# Reshaping a nanobody against a DUF938 protein

The surface this nanobody covers is built from helices, loops and a little strand, with aromatic and aliphatic side chains lying among polar ones. It belongs to a DUF938 domain-containing protein from a Gammaproteobacteria bacterium. Every structure and binding outcome here is computed, not measured.

Target sequence: MIDLLGNNEDLSRVDAIVCINVAHIVAWTGVERLFSIAANILESRGVLYFYGPYRYPDRTLEPSNVAFDRWLKEHNPVSGIRDYAAVESLAESSGFTLGGDRSMPSNNRSIWWVRETPAQQNDR

Starting nanobody: QVQLQESGGGLVQAGGSLRLSCAASGTIFSDYITGWYRQAPGKEREFVATIDLLGIPDYADSVKGRFTISRDNAKNTVYLQMNSLKPEDTAVYYCAVLEIGPFDPSNFKSYWGQGTQVTVSS

Modelled complex:
Amino acid sequence: MIDLLGNNEDLSRVDAIVCINVAHIVAWTGVERLFSIAANILESRGVLYFYGPYRYPDRTLEPSNVAFDRWLKEHNPVSGIRDYAAVESLAESSGFTLGGDRSMPSNNRSIWWVRETPAQQNDR
Amino acid sequence: QVQLQESGGGLVQAGGSLRLSCAASGTIFSDYITGWYRQAPGKEREFVATIDLLGIPDYADSVKGRFTISRDNAKNTVYLQMNSLKPEDTAVYYCAVLEIGPFDPSNFKSYWGQGTQVTVSS
């Protein structure tokens, strides 16, 4: 278990991080921190994988996800189904590019982000 | 079977402190959002504090700076440290866990303790 409060700064690099039902559960600051930690511990071209529901501007959120979003927010005001565009913007500013976005059962998505190669760090 | 057991409530004078505990069985607090909620007489139950699976807390504005939520994963227990208590903090305090099925979000359910009374006298 990775301690996201910073007590595990000496973690070995890994090839993949898998987050199932995390992005809509934690506060947005938790999503930001997740990308920051992933950028630090993933190998070059390592994968950050997200499983869960997302809101897209070109389609209506499914009734099951509307109910789920309401339940999340009623119990934890900082939670909620995230706008894909906001997550994409955060990923790009964190040094990740989209690897893929696939439809899954029960109106979920598999979305994975690829760690960009930090060319500047090794040019010397 | 999920069971949540609160303790630590009581009567305290304004400005005082209390520490609530909630021990769980049949669930694992570190897998989910867990937190504290309260209900004063004649009012709706309201959010007080949560701690998420990443260990990141969130607080209602009315308690920020006075209350601290924490979790002990080894004991499967969440705590609420309540400092600088005010008469308006008087309520029944409930702990809850928000369980979500890992691959089926239609499997979401909250589980609640029986509550513990906190009474703050002026």

Numbering runs sequentially along each chain, not by an antibody scheme. At the start, the binder's CDR3 lies against the target's helical F68, W71 and H75 and reaches across to I20 and N21. CDR1 and CDR2 meet the target's V22, I25, V26 and N76, while framework Y37, F47 and W112 cover its H75 and P77. Each trial alters the incumbent, the best design up to that point.

## Trial 1: I33L/F103Y

With I33L/F103Y, the predicted interaction is essentially undisturbed. Leucine at CDR1 position 33 meets the target's I25 and N76, just as its isomer does. In CDR3, F103 rests on the target's I20 and makes a backbone hydrogen bond to Y51; tyrosine gives up both and bonds through its backbone to the target's N108. The binder's D104 settles against target S106, while its W112 leaves target H75. Gains and losses seem to cancel, and the starting design stays.

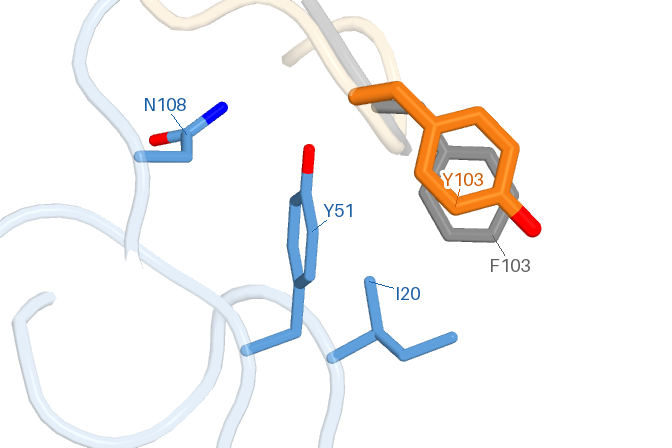
F103Y beside the target's I20, Y51 and N108, with the old side chain gray, the new one orange and target residues blue. Dashes in these pictures mark polar contacts in a single prediction; some don't hold up in repeat predictions, and the text doesn't count them.

## Trial 2: I100V

The I100V variant is predicted to bind far more weakly than the incumbent. In CDR3, I100 sits among the target's I25, F68 and W71, a hydrophobic setting that suits a branched aliphatic chain. Valine is only a methylene smaller, yet the variant finds no reliable placement on the target. There are no new contacts to explain so large an effect, and the change is dropped.

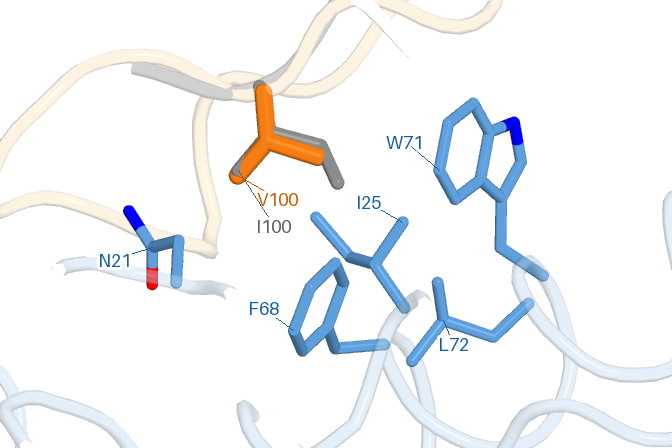
I100V with the target's N21, I25, F68, W71 and L72.

## Trial 3: F103Y/F108W

With F103Y/F108W introduced, computed affinity falls. Tryptophan at CDR3 position 108 keeps phenylalanine's contacts with the target's F68 and W71 and adds A67, and the binder's L54 gains target L34. Y103 stays on the target's I20 but lacks the backbone bond to Y51. The indole may be awkwardly large, or the lost bond may matter here; the pair cannot tell us. Neither change is kept.

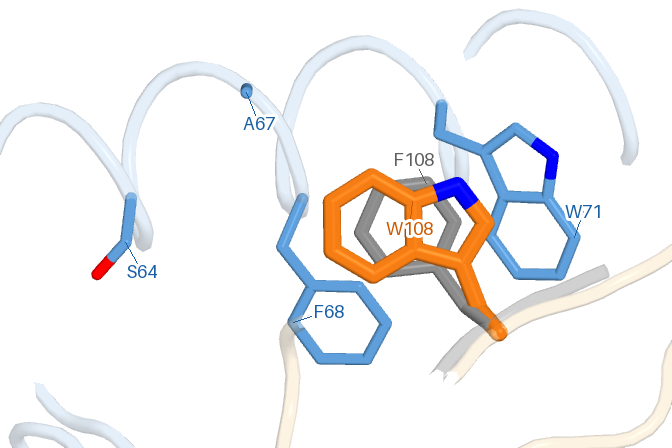
F108W with the target's S64, A67, F68 and W71.

## Trial 4: L53F

Given L53F, affinity will probably drop sharply. L53, in CDR2, lies against the target's loop residues V22 and I25, and with phenylalanine the complex cannot be modelled with confidence. Both side chains are hydrophobic, so I suspect shape: a rigid ring may not fit where leucine does. Leucine stays.

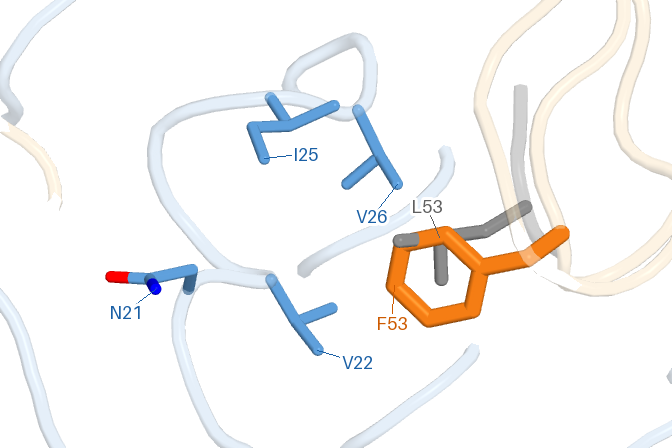
L53F with the target's N21, V22, I25 and V26.

## Trial 5: L54E/L98S

Under L54E/L98S, the modelled interaction is severely undermined. L54 in CDR2 covers the target's L4, V26 and G30, and L98 in CDR3 leans on its W71 and H75. The variant has no dependable pose. Glutamate would bring a charge to a nonpolar patch, and serine would leave the rings largely uncovered, so either could be responsible. Both are discarded.

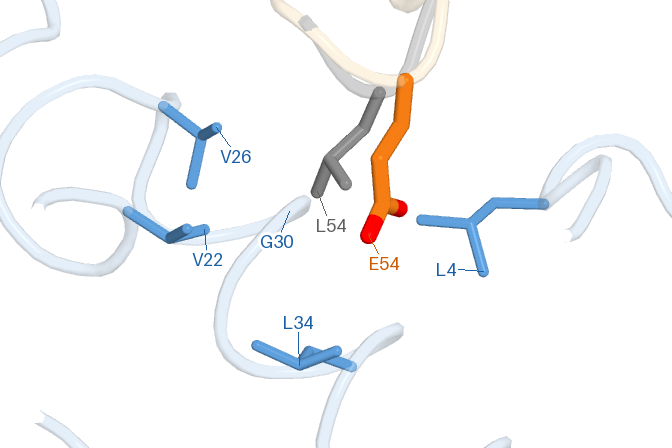
L54E, with the variant laid onto the earlier design's pose, beside the target's L4, V22, V26, G30 and L34.

## Trial 6: F108M/S110M

Set against the incumbent, F108M/S110M is expected to be a much weaker binder. The binder's F108 lies against the target's F68 and W71, while S110, also in CDR3, only grazes W71 and H75. No convincing complex emerges with the methionines. A flexible chain may be a poor substitute for a ring at 108, or there may be too little room at 110. The incumbent stands.

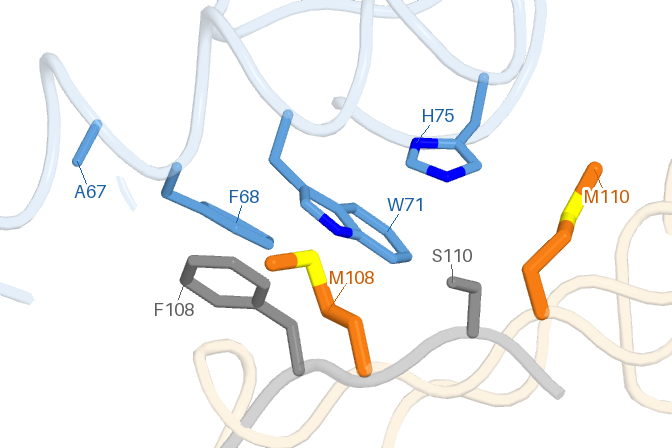
F108M/S110M with the target's A67, F68, W71 and H75.

## Trial 7: L98F/P105F

Once L98F/P105F is introduced, predicted affinity falls steeply. The binder's L98 contacts the target's W71 and H75, and its P105 contacts the target's F68 and N108. The variant's placement is too uncertain to read. Both changes add bulk, and losing proline also frees the CDR3 backbone, so crowding and a reshaped loop are both plausible. Neither is carried forward.

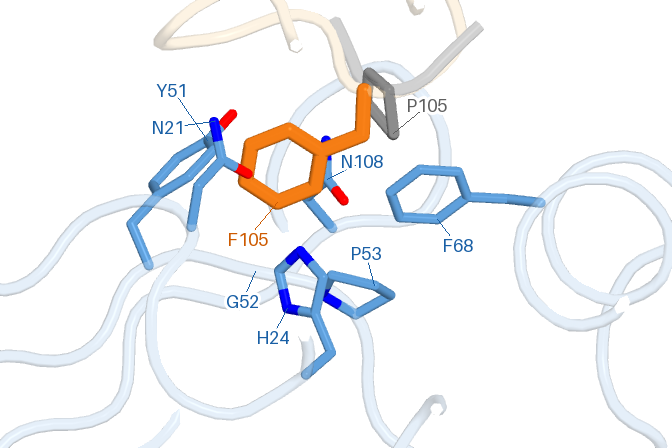
P105F with the target's N21, H24, Y51, G52, P53, F68 and N108.

## Trial 8: D58N

With D58N, affinity will probably increase. This CDR2 residue rests on the target's V78 before and after, but asparagine adds a hydrogen bond to the target's N76. The amide has nearly the carboxylate's shape, can donate as well as accept, and is cheaper to shield from water beside a valine. Any of this may help, and D58N becomes the incumbent.

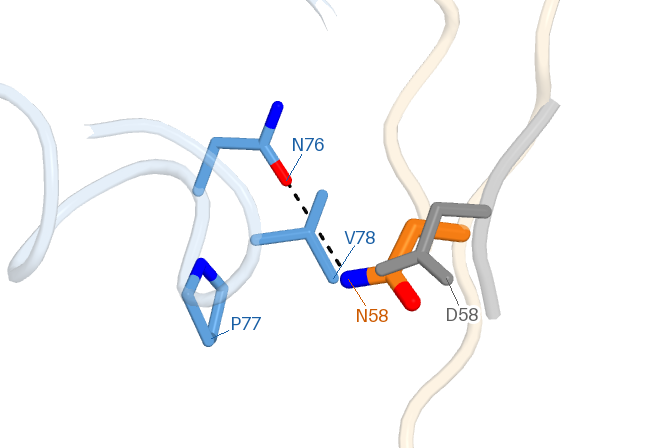
D58N with the target's N76, P77 and V78.

## Trial 9: I100P/D104H

Owing to I100P/D104H, the computed interaction is weakened. Proline at 100 keeps the target's I25 but loses F68 and W71. D104, which only brushes the target's S106 and N108 in this incumbent, becomes a histidine with no lasting contact. The binder's N58 also loses its bond to target N76. Withdrawal from the aromatics is the likeliest cost, though it is not isolated, and the pair is dropped.

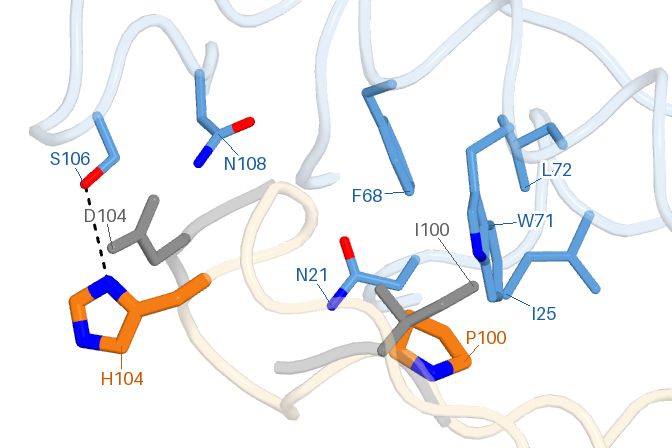
I100P/D104H with the target's N21, I25, F68, W71, L72, S106 and N108.

## Trial 10: T50S/S106T

The T50S/S106T variant is a weaker predicted binder than the incumbent. In CDR2, T50 both hydrogen-bonds to the target's N76 and fits against it. Serine, lacking the methyl, keeps only the bond, and the binder's N58 loses its own bond to N76. In CDR3, T106 reaches the target's S64, where serine had no stable partner. That gain apparently fails to offset the loosening around N76, and neither change survives.

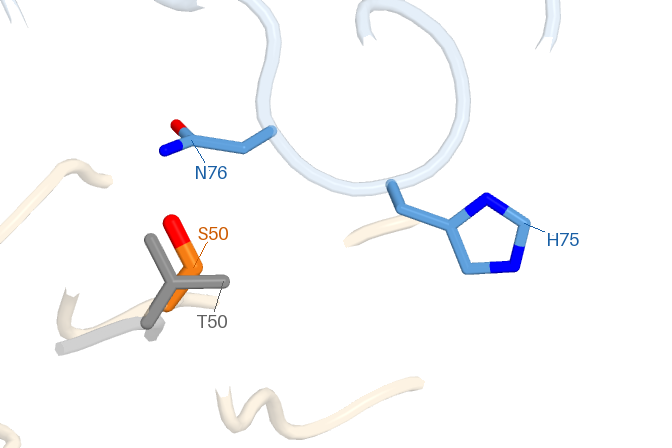
T50S with the target's H75 and N76.

## Trial 11: L53W/G101Y

With L53W/G101Y in place, modelled affinity drops a long way. The binder's L53, here against the target's I25 and V26, becomes a tryptophan touching M1, V22 and I25. In CDR3, G101 makes a backbone hydrogen bond to the target's N21, which tyrosine hardly reaches. The binder's S110 gains a bond to target H75, but its I33 leaves target N76 and its L54 leaves target G30. The large rings probably displace the loops, and the incumbent is retained.

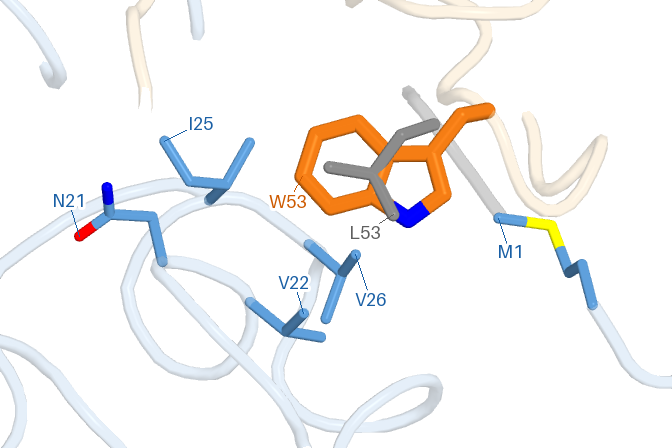
L53W with the target's M1, N21, V22, I25 and V26.

## Trial 12: L98H/F108Y

Given L98H/F108Y, affinity is expected to rise. The partners are unchanged: position 98 meets the target's W71 and H75, and position 108 its F68 and W71. The contacts therefore do not explain the gain. Both new residues offer a ring with a polar edge, which may suit partly exposed aromatics, but neither can be credited alone. Both join N58 in the incumbent.

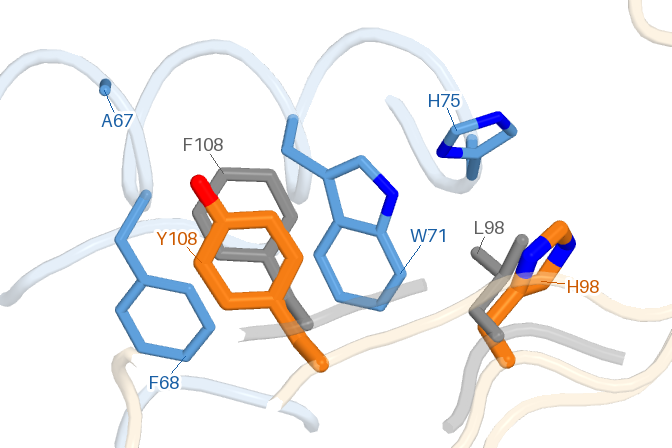
L98H/F108Y with the target's A67, F68, W71 and H75.

## Trial 13: T50V/N58D

Because of T50V/N58D, the predicted interaction is badly undermined. Valine matches threonine's shape and still touches the target's N76, but has no hydroxyl to bond with it. Position 58 stays on the target's V78, its charge restored, and the binder's I33 loses target N76. Trial 8 suggests the aspartate accounts for some of the loss, and the missing hydroxyl plausibly adds to it. T50 and N58 remain.

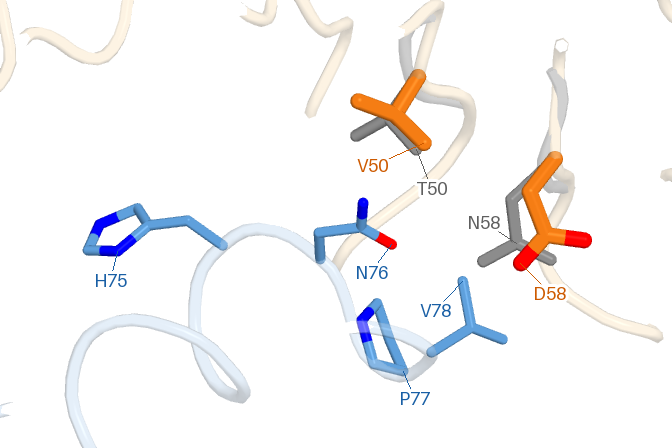
T50V/N58D with the target's H75, N76, P77 and V78.

## Trial 14: I33T/I100V

Compared with the incumbent, I33T/I100V is a stronger binder by prediction. Threonine at 33 releases the target's I25 and keeps N76, a reasonable neighbor for a small polar residue. I100 here contacts the target's N21, F68 and W71; valine holds these and adds I25. The binder's L53 loses target I25, and its I56 loses target L5.

This is the valine that fared so poorly in trial 2, now accompanied by T33, N58, H98 and Y108. Its effect appears to depend on its surroundings, though the contacts do not show how. Both changes are kept.

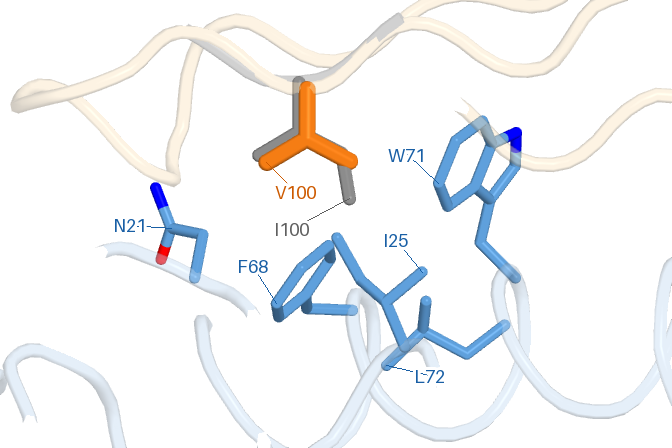
I100V with the target's N21, I25, F68, W71 and L72.

## Trial 15: K109R

The K109R variant is computed to bind about as well as the incumbent. Lysine and arginine at this CDR3 position both only skim the target's W71. Exchanging one long cation for another at the rim probably alters little, and lysine stays.

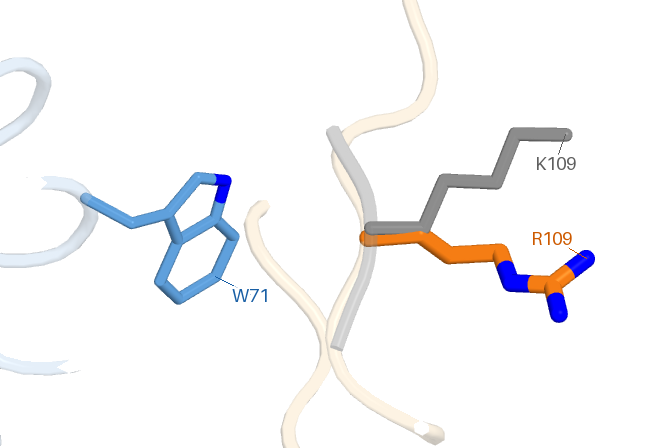
K109R with the target's W71.

## The final design

The best design comes from trial 14 and carries I33T/D58N/L98H/I100V/F108Y. Its interface is modelled with confidence, and it is predicted to bind far better than the starting nanobody.

Final sequence: QVQLQESGGGLVQAGGSLRLSCAASGTIFSDYTTGWYRQAPGKEREFVATIDLLGIPNYADSVKGRFTISRDNAKNTVYLQMNSLKPEDTAVYYCAVHEVGPFDPSNYKSYWGQGTQVTVSS

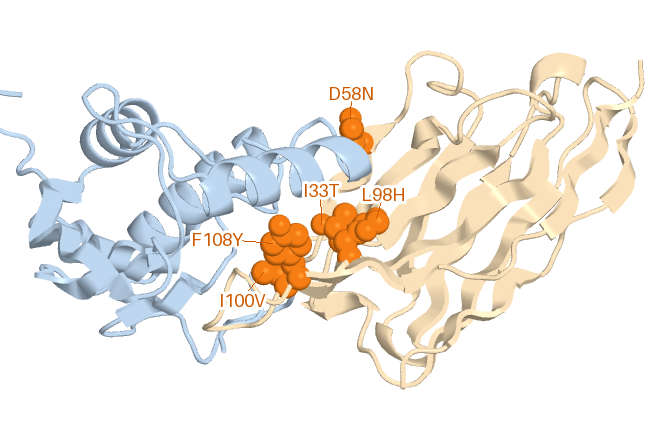
The whole final complex, target pale blue and binder pale orange, with side chains that differ from the start as orange spheres.

## What this target wants

On the target's F68, W71 and H75, the predictions favor close cover from CDR3: histidine at 98 paired with tyrosine at 108, and a branched aliphatic residue at 100, with valine succeeding only in the later setting. The binder's S110 hydrogen-bonds to that tryptophan, while framework Y37 and W112 flank the target's histidine.

Around the target's N76 and V78, they favor compact, uncharged polar residues: threonine at 50, asparagine at 58 and, alongside V100, threonine at 33. The nonpolar patch at the target's V26, G30 and L34 suits the binder's L54. The backbone of the binder's G101 and P102 bonds to the target's N21, with F103 resting on its I20.

The predictions argue against an aromatic ring at binder position 53 and aspartate at 58. Less certainly, since these come only in pairs, they disfavor a charge at 54, serine or valine at 50, serine or phenylalanine at 98, proline at 100, bulk at 101 or 105, and methionine or tryptophan at 108. The successful designs differ from their predecessors by only modest steps in size and polarity.